# Mutational analysis of a minibinder against a YolD-like protein

The target is a YolD-like family protein from Bacillales.

Target sequence: MTINPGDFSIAASQEFWMKGLLERLEVECRDMEYRGKPESTVAQCTAMMKDIYRSFQTGCRISMHTWDPFGAEELSGIVRIMNVKPLQIKLELNDGTFKWVWMANIVDTFT

Starting binder sequence: QSFIIDFKNEEEMLAVFSINASVRMVREARRRGSGASGRRRREVIARLRSLLSAAEEAGNDDLVRLLESYLEDVQ

Computed backbone of the complex, before any changes:
């Protein structure tokens, strides 16, 4: 197979695509009647998605801060499932239990 | 209906999440009856068809299913 006119190569347009994702996450936050969630930039969103992908692909641990109306959490675990529709991940926590995390609720990630 | 994707690489993931955002924005504009142009919708459909063709050539059945669902959402 050699023809890829519509392939997934996006190096030249990555900033555009990530800005679209930020706009979607912002809409989801408004629909969920969010209050007080910190702003994210394109660079922050890109770094977060890369950390999530690295955990998903390699099984390395990832930490994140999440926010919701009931308060902030710090979660650590391994990303086991990436669901695109709707936008959420399934995190295997350090105690072996599982938690679904809405992408819109993730404030930042770190290792 | 959930669409779990085993992304081959970082670029594929970013492309899929971005097109998801575009599809959702087109659907929302149509639902609200806003003055959103048909040009944006046609552009999203064209991009989806291009991605779908590539996924079909690669034999990535899960991605084909997702992209067909997106086309249904915007058409």
């Amino acid at each position: 197979m050699t023809i890829n006119p519509g392939d997934f190569s996006i190096a030249a347009s990555q900033e555009f695509w990530m800005k679209g994702l930020l706009e979607r996450l912002e809409v989801e936050c408004r629909d969920m009647e969010y209050r007080g969630k910190p702003e994210s930039t394109v660079a922050q969103c890109t770094a977060m998605m890369k950390d999530i992908y690295r955990s998903f692909q390699t099984g390395c641990r990832i930490s994140m801060h999440t926010w919701d109306p009931f308060g902030a959490e710090e979660l650590s675990g391994i990303v086991r499932i990436m669901n695109v529709k709707p936008l959420q991940i399934k995190l295997e926590l350090n105690d072996g239990t599982f938690k679904w995390v809405w992408m819109a609720n993730i404030v930042d990630t770190f290792t | 209906q959930s669409f779990i994707i085993d992304f081959k690489n970082e670029e594929e993931m970013l492309a899929v999440f971005s097109i998801n955002a575009s599809v959702r924005m087109v659907r929302e504009a149509r639902r609200r009856g806003s003055g959103a142009s048909g040009r944006r919708r046609r552009e999203v459909i064209a991009r989806l068809r291009s991605l779908l063709s590539a996924a079909e050539e690669a034999g990535n059945d899960d991605l084909v299913r997702l992209l067909e669902s997106y086309l249904e959402d915007v058409q």

Every structure and every effect on binding reported here comes from computation, not from experiment.

## Design 1

As a result of mutating binder phenylalanine 7 to leucine and arginine 24 to lysine, much predicted affinity is lost. In the starting design, the first incumbent, loop residue Phe7 rests on target Met82 and Val84, while binder Arg24 in helix 1 lies near the target's own Arg24. The variant has no reliable pose, but leucine plausibly covers less hydrophobic surface, and lysine keeps the repelling charge.

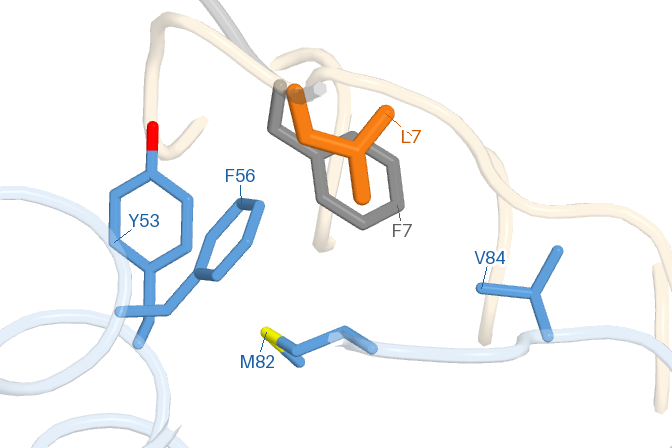
Phenylalanine 7 to leucine, with the old side chain gray, the new one orange, and target Tyr53, Phe56, Met82 and Val84 blue. Only one of the repeated predictions is pictured each time, with dashes for its possible hydrogen bonds; a bond that most other predictions lack is treated as absent in the text.

## Design 2

In this binder, mutating methionine 13 to leucine and arginine 24 to methionine reduces predicted binding. Met13 in helix 1 lies against target Met49, Tyr53 and Met82. The new contacts are uncertain; branched leucine may fit this patch poorly enough to outweigh removing the like charge at position 24.

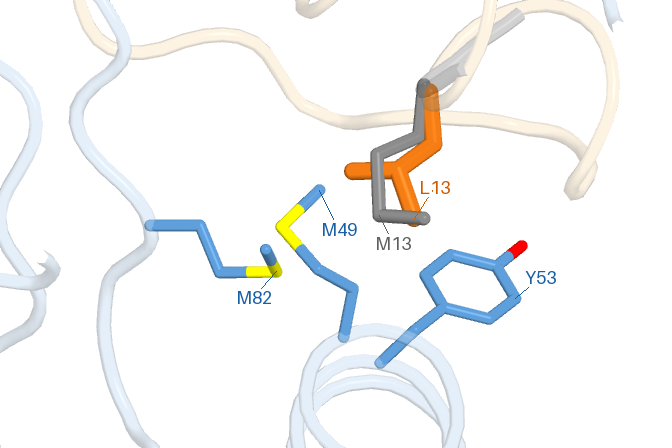
Methionine 13 to leucine, beside target Met49, Tyr53 and Met82.

## Design 3

Mutating aspartate 6 to leucine and arginine 47 to phenylalanine yields a binder predicted to be looser. Loop residue Asp6 only grazes target Phe56, whereas Arg47 in helix 2 leans on target Trp17. Arginine can pair its charge with an aromatic face, which phenylalanine may not make up for, although the variant cannot be placed reliably.

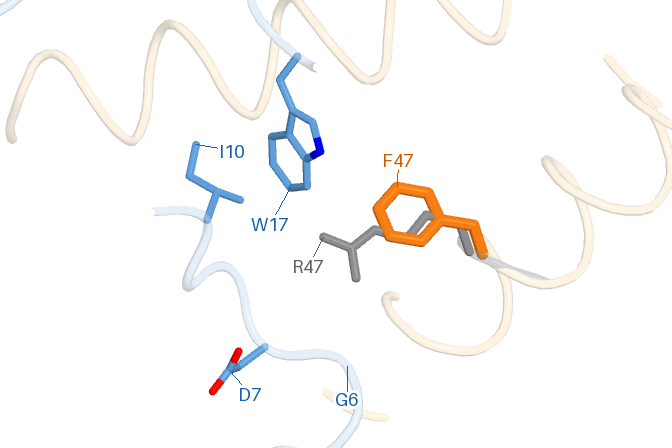
Arginine 47 to phenylalanine, overlaid on the incumbent's pose near target Asp7, Ile10 and Trp17.

## Design 4

Mutating glutamate 10 to aspartate and leucine 66 to histidine is expected to leave the binder holding the target far less tightly. Glu10 in helix 1 contacts target Lys50 and Tyr53, and Leu66 in helix 3 contacts target Val84 and Lys85. With no dependable new pose, aspartate's shorter reach and histidine's polarity both remain possible causes.

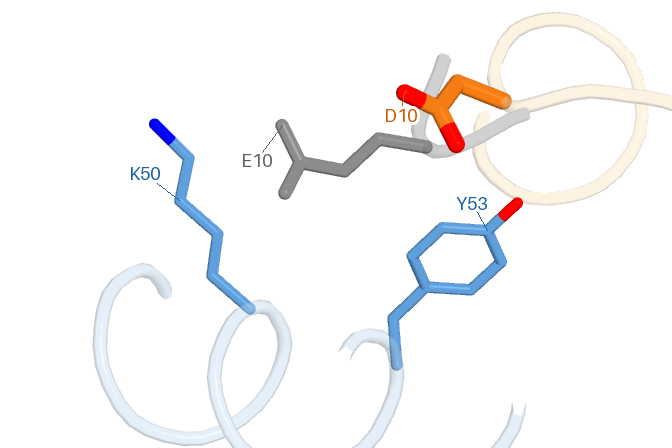
Glutamate 10 to aspartate, overlaid on the incumbent's pose beside target Lys50 and Tyr53.

## Design 5

Mutating binder phenylalanine 17 to leucine and serine 69 to glutamine produces much weaker predicted binding. Phe17 in helix 1 sits among target Leu21, Met49, Met82, Val84 and Leu87, and Ser69 in helix 3 hydrogen-bonds to target Lys85. Either the hydrophobic packing or the hydrogen bond could suffer, but the new geometry is unresolved.

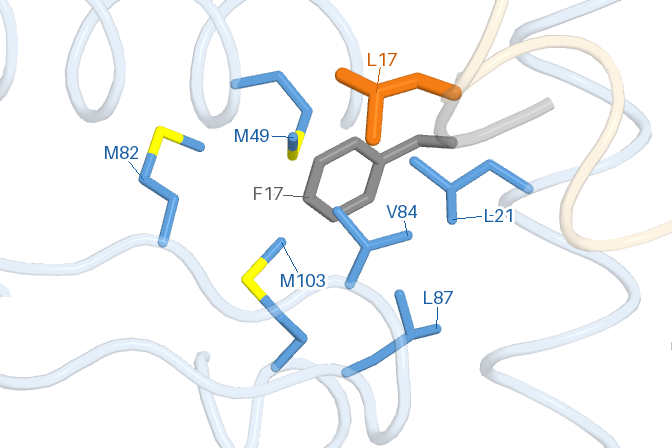
Phenylalanine 17 to leucine, overlaid on the incumbent's pose among target Leu21, Met49, Met82, Val84 and Leu87.

## Design 6

As a result of mutating binder alanine 15 to glutamate, predicted affinity is lost. Ala15 in helix 1 touches target Trp17. Although the variant's placement is uncertain, this lone mutation suggests that a larger, charged side chain is unwelcome beside the indole ring.

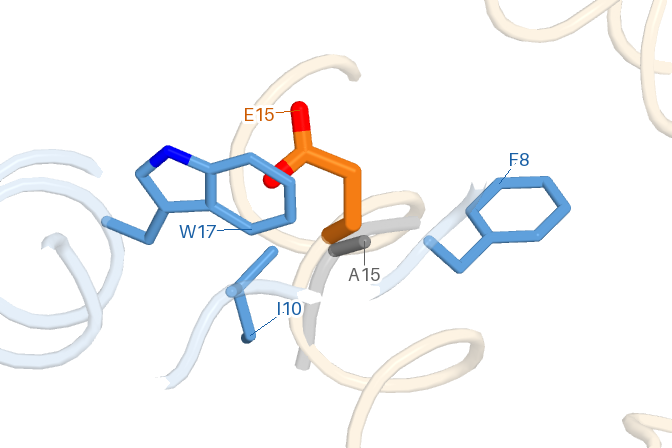
Alanine 15 to glutamate, overlaid on the incumbent's pose near target Phe8, Ile10 and Trp17.

## Design 7

In this binder, mutating phenylalanine 17 to leucine and alanine 21 to glycine reduces computed binding. Phe17 occupies the target's hydrophobic patch, and Ala21, a helical turn away, meets target Gly20. No trustworthy pose emerges. Both mutations remove nonpolar bulk, and glycine may also destabilize helix 1.

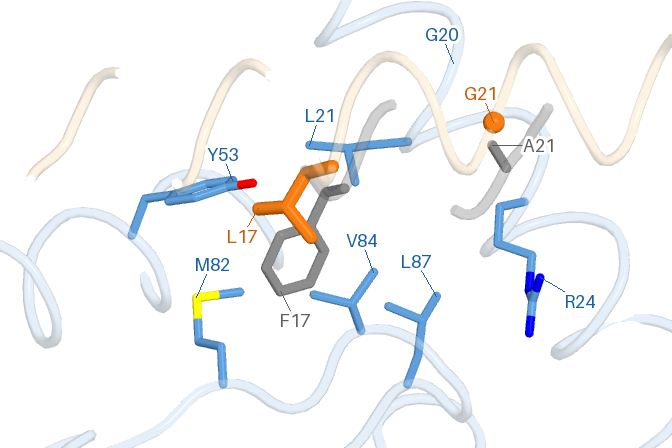
Phenylalanine 17 to leucine and alanine 21 to glycine, near target Gly20, Leu21, Met82 and Val84.

## Design 8

Mutating phenylalanine 17 to leucine and aspartate 73 to glutamate yields a binder predicted to be tighter, and it becomes the incumbent. Leu17 keeps contact with target Leu21 and Val84, gives up Met49, Met82 and Leu87, and reaches Met103. Glu73 in helix 3 preserves the salt bridge to target Lys85, and binder Ser18 gains contact with target Met18.

Leu17 also appears in designs 5 and 7, so the accompanying mutation seems to matter. The longer glutamate may reach the lysine more comfortably, but neither mutation is tested alone.

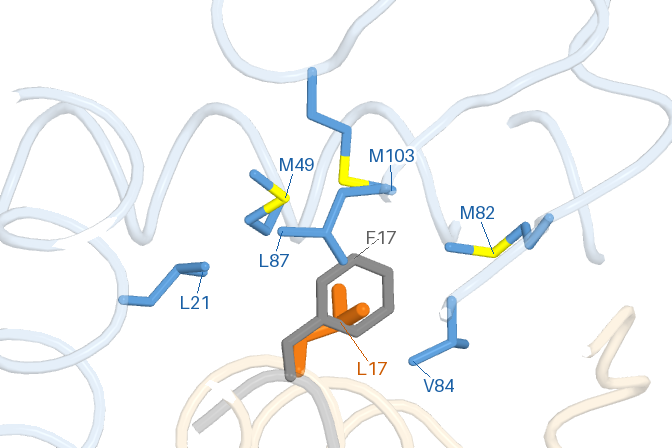
Phenylalanine 17 to leucine, among target Leu21, Met49, Met82, Val84, Leu87 and Met103.

## Design 9

Mutating phenylalanine 3 to valine and arginine 24 to glutamine is expected to leave the binder gripping the target more tightly, and both mutations are carried forward. Val3 keeps the loop's backbone hydrogen bonds to target Val84 and Lys85, loses one to Asn83, and adds packing against Val84. Neutral Gln24 lies against target Arg24, where two positive charges previously met.

Binder Ala21 shifts from target Gly20 to Leu21, and binder Met25 gains target Arg24 and Val27. In the loop, Ile4 loses contact with target Asn83 and Ile5 its backbone bond to target Met82. Relieved repulsion may let helix 1 settle against the target, though the two mutations' shares cannot be separated.

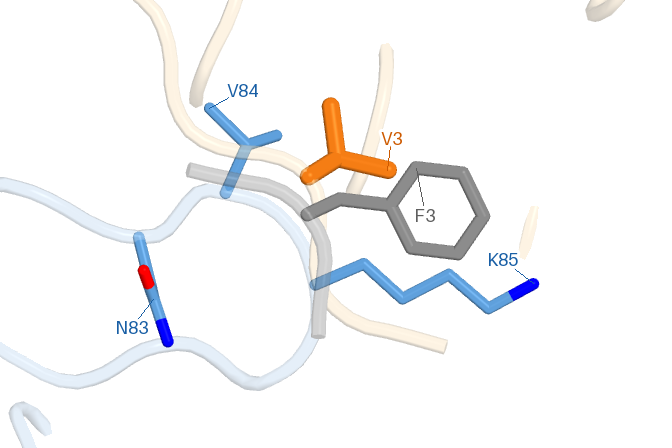
Phenylalanine 3 to valine, beside target Asn83, Val84 and Lys85.

## Design 10

Mutating binder methionine 13 to leucine and glutamate 73 to methionine produces far weaker modelled binding, with no reliable pose. In the incumbent, Met13 still meets target Met49, Tyr53 and Met82, while Glu73 only brushes target Lys85. This second setback with Leu13 hints that the patch prefers flexible methionine, though removing the acid near the lysine may contribute.

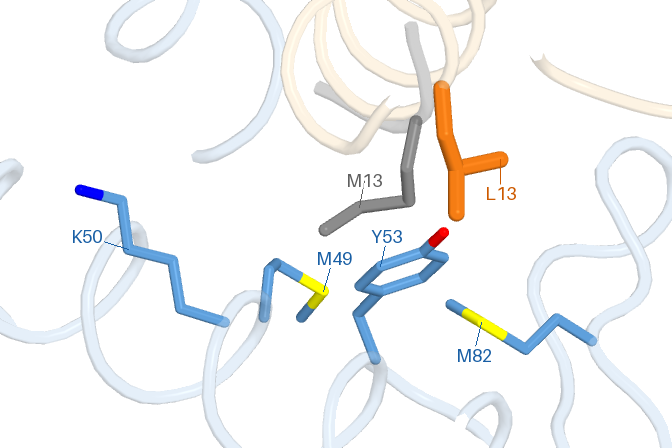
Methionine 13 to leucine, overlaid on the incumbent's pose beside target Met49, Lys50, Tyr53 and Met82.

## Design 11

As a result of mutating binder asparagine 20 to tyrosine, a large amount of predicted affinity is lost. Asn20 in helix 1 sits against target Val84. The new contacts are unresolved, but a bulky ring probably crowds this part of the interface.

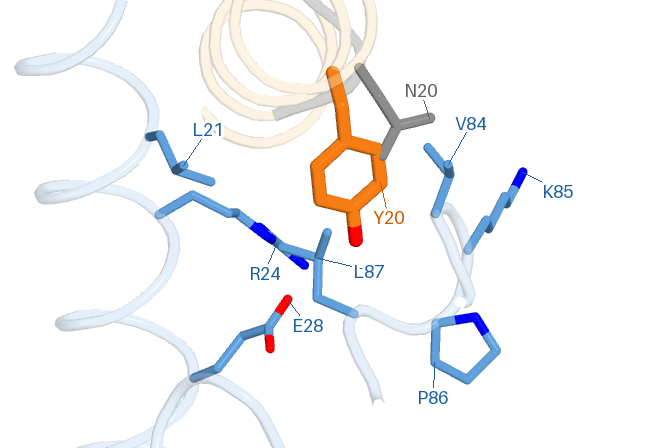
Asparagine 20 to tyrosine, overlaid on the incumbent's pose near target Val84, Lys85, Pro86 and Leu87.

## Design 12

In this binder, mutating asparagine 9 to valine and glutamate 43 to phenylalanine sharply reduces predicted binding. The backbone of Asn9 hydrogen-bonds to target Tyr53, and Glu43 in helix 2 skims target Phe16 and Trp17. Valine may disfavor the loop shape behind that bond, though no firm pose supports this inference.

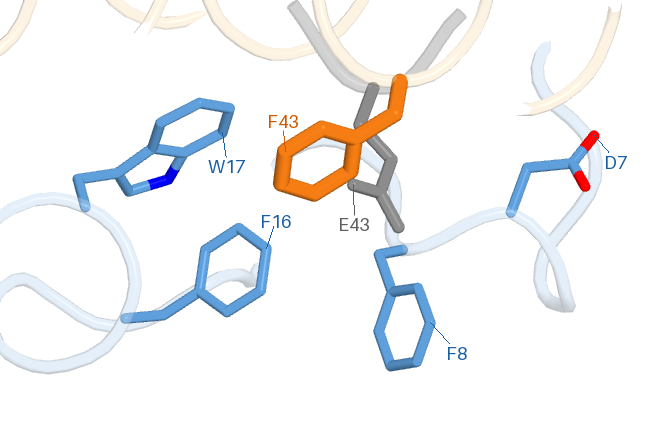
Glutamate 43 to phenylalanine, overlaid on the incumbent's pose near target Asp7, Phe8, Phe16 and Trp17.

## Design 13

Mutating phenylalanine 7 to tryptophan and glutamine 24 to asparagine yields a binder modelled as much looser and without a settled pose. Phe7 now contacts target Tyr53, Met82 and Val84, with a backbone hydrogen bond to Tyr53. Tryptophan may be too large there, and asparagine may be too short to keep glutamine's contact with target Arg24.

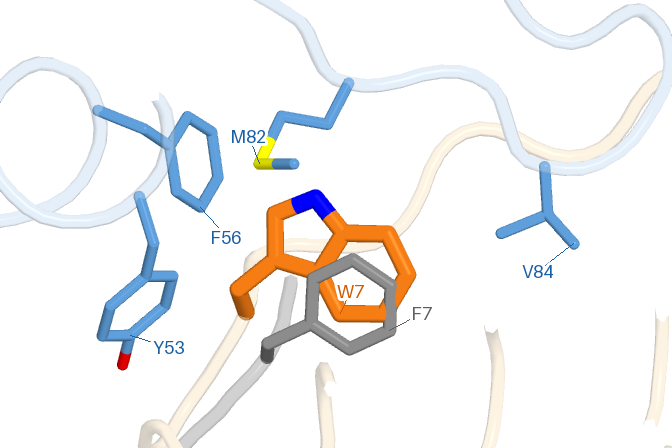
Phenylalanine 7 to tryptophan, overlaid on the incumbent's pose among target Tyr53, Phe56, Met82 and Val84.

## Design 14

Mutating valine 3 to alanine and alanine 46 to phenylalanine is expected to leave the binder attached far less tightly. Val3 lies along target Val84 and Lys85, whereas Ala46 in helix 2 makes no persistent target contact. The variant's placement is unclear, and either lost loop packing or added bulk on the helix could be responsible.

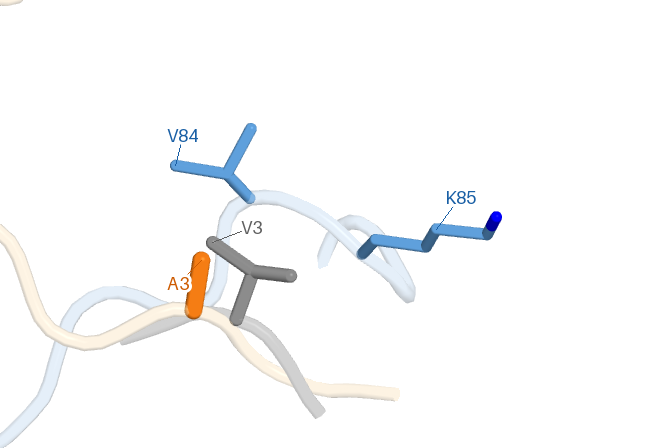
Valine 3 to alanine, overlaid on the incumbent's pose beside target Val84 and Lys85.

## Design 15

Mutating binder glutamine 1 to arginine and serine 18 to aspartate produces much weaker computed binding. Gln1 scarcely reaches target Lys85, while Ser18 in helix 1 nestles against target Trp17 and Met18. The new pose is doubtful, but burying a carboxylate against these nonpolar residues is likely costly, and arginine may repel the lysine.

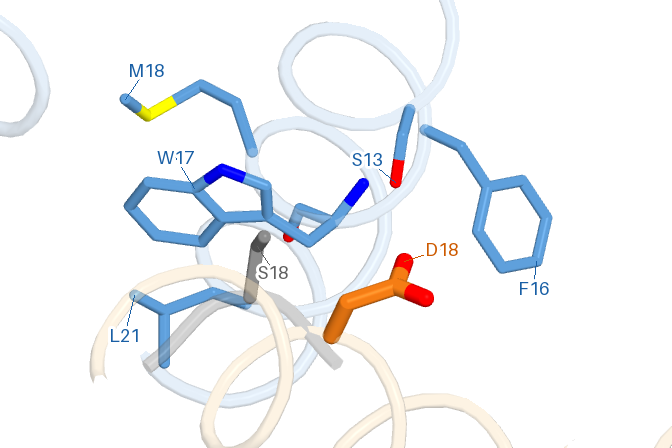
Serine 18 to aspartate, near target Phe16, Trp17, Met18 and Leu21.

## Design 16

As a result of mutating binder valine 3 to isoleucine and glutamate 43 to tyrosine, predicted affinity falls steeply. Val3 adjoins target Val84 and Lys85, and Glu43 lies at the edge of target Phe16 and Trp17. These contacts do not explain so large a loss, and the new ones are unknown. As in design 12, an aromatic residue at position 43 accompanies the decline.

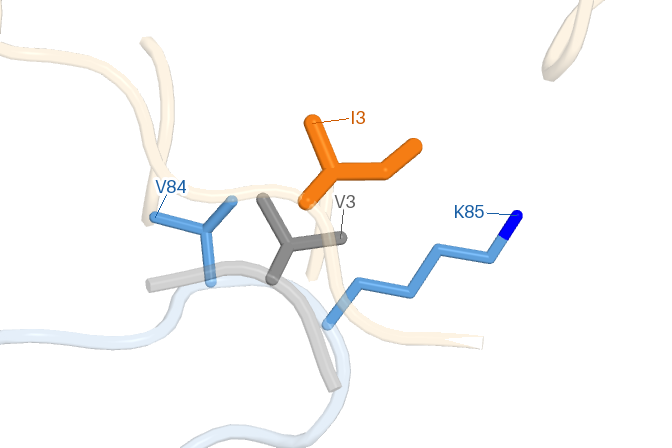
Valine 3 to isoleucine, beside target Val84 and Lys85.

## Design 17

In this binder, mutating glutamate 28 to aspartate boosts predicted binding, and the mutation is kept. Both acids form a salt bridge from helix 1 to target Arg24, so the contacts alone do not account for the gain. The shorter side chain may sacrifice less flexibility in forming the pair.

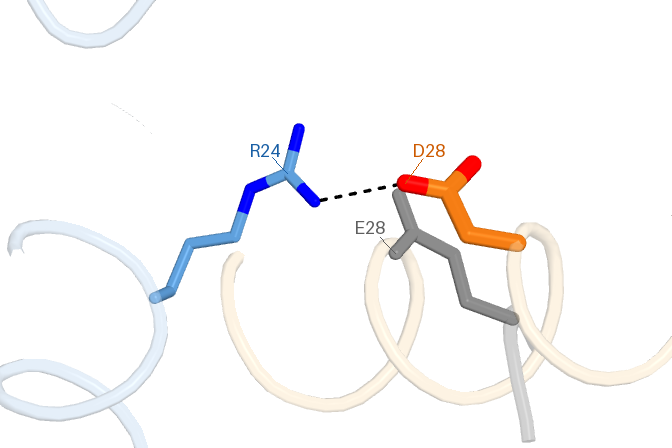
Glutamate 28 to aspartate, beside target Arg24.

## Final design and target preferences

Design 17 is the best overall, with far stronger predicted binding than the start. It carries phenylalanine 3 to valine, phenylalanine 17 to leucine, arginine 24 to glutamine, glutamate 28 to aspartate and aspartate 73 to glutamate.

Final binder sequence: QSVIIDFKNEEEMLAVLSINASVQMVRDARRRGSGASGRRRREVIARLRSLLSAAEEAGNDDLVRLLESYLEEVQ

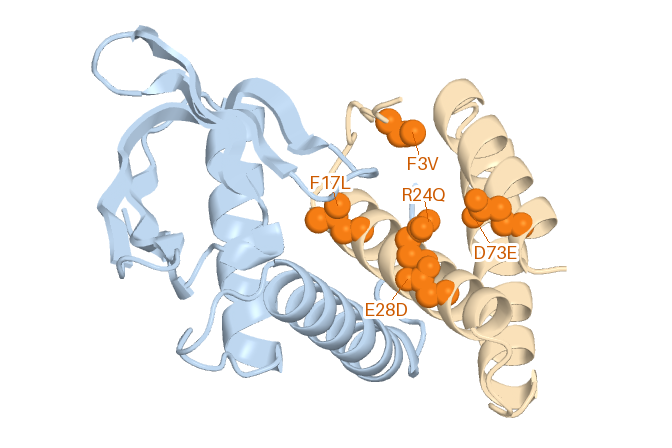
The final complex, with the target pale blue, the binder pale orange and the mutated side chains as orange spheres.

The predictions favor a hydrophobic center in which binder Phe7, Met13 and Leu17 cover target Met49, Tyr53, Met82, Val84 and Met103, while Val3 pairs its backbone with target Val84 and Lys85. Around it, they favor complementary charges: binder Glu10, Asp28 and Glu73 meet target Lys50, Arg24 and Lys85, respectively, and binder Arg40 meets target Glu23. Neutral glutamine at binder position 24 appears to suit the nearby arginine, and small Ser18 and Ala21 fit against the target helix bearing Trp17 and Leu21.

The clearest things to avoid in the binder are glutamate at 15 and tyrosine at 20, each tested alone. Paired mutations argue more tentatively against resizing Phe7, shortening Glu10, or introducing leucine at 13, aspartate at 18, glycine at 21 or aromatic residues at 43, 46 and 47.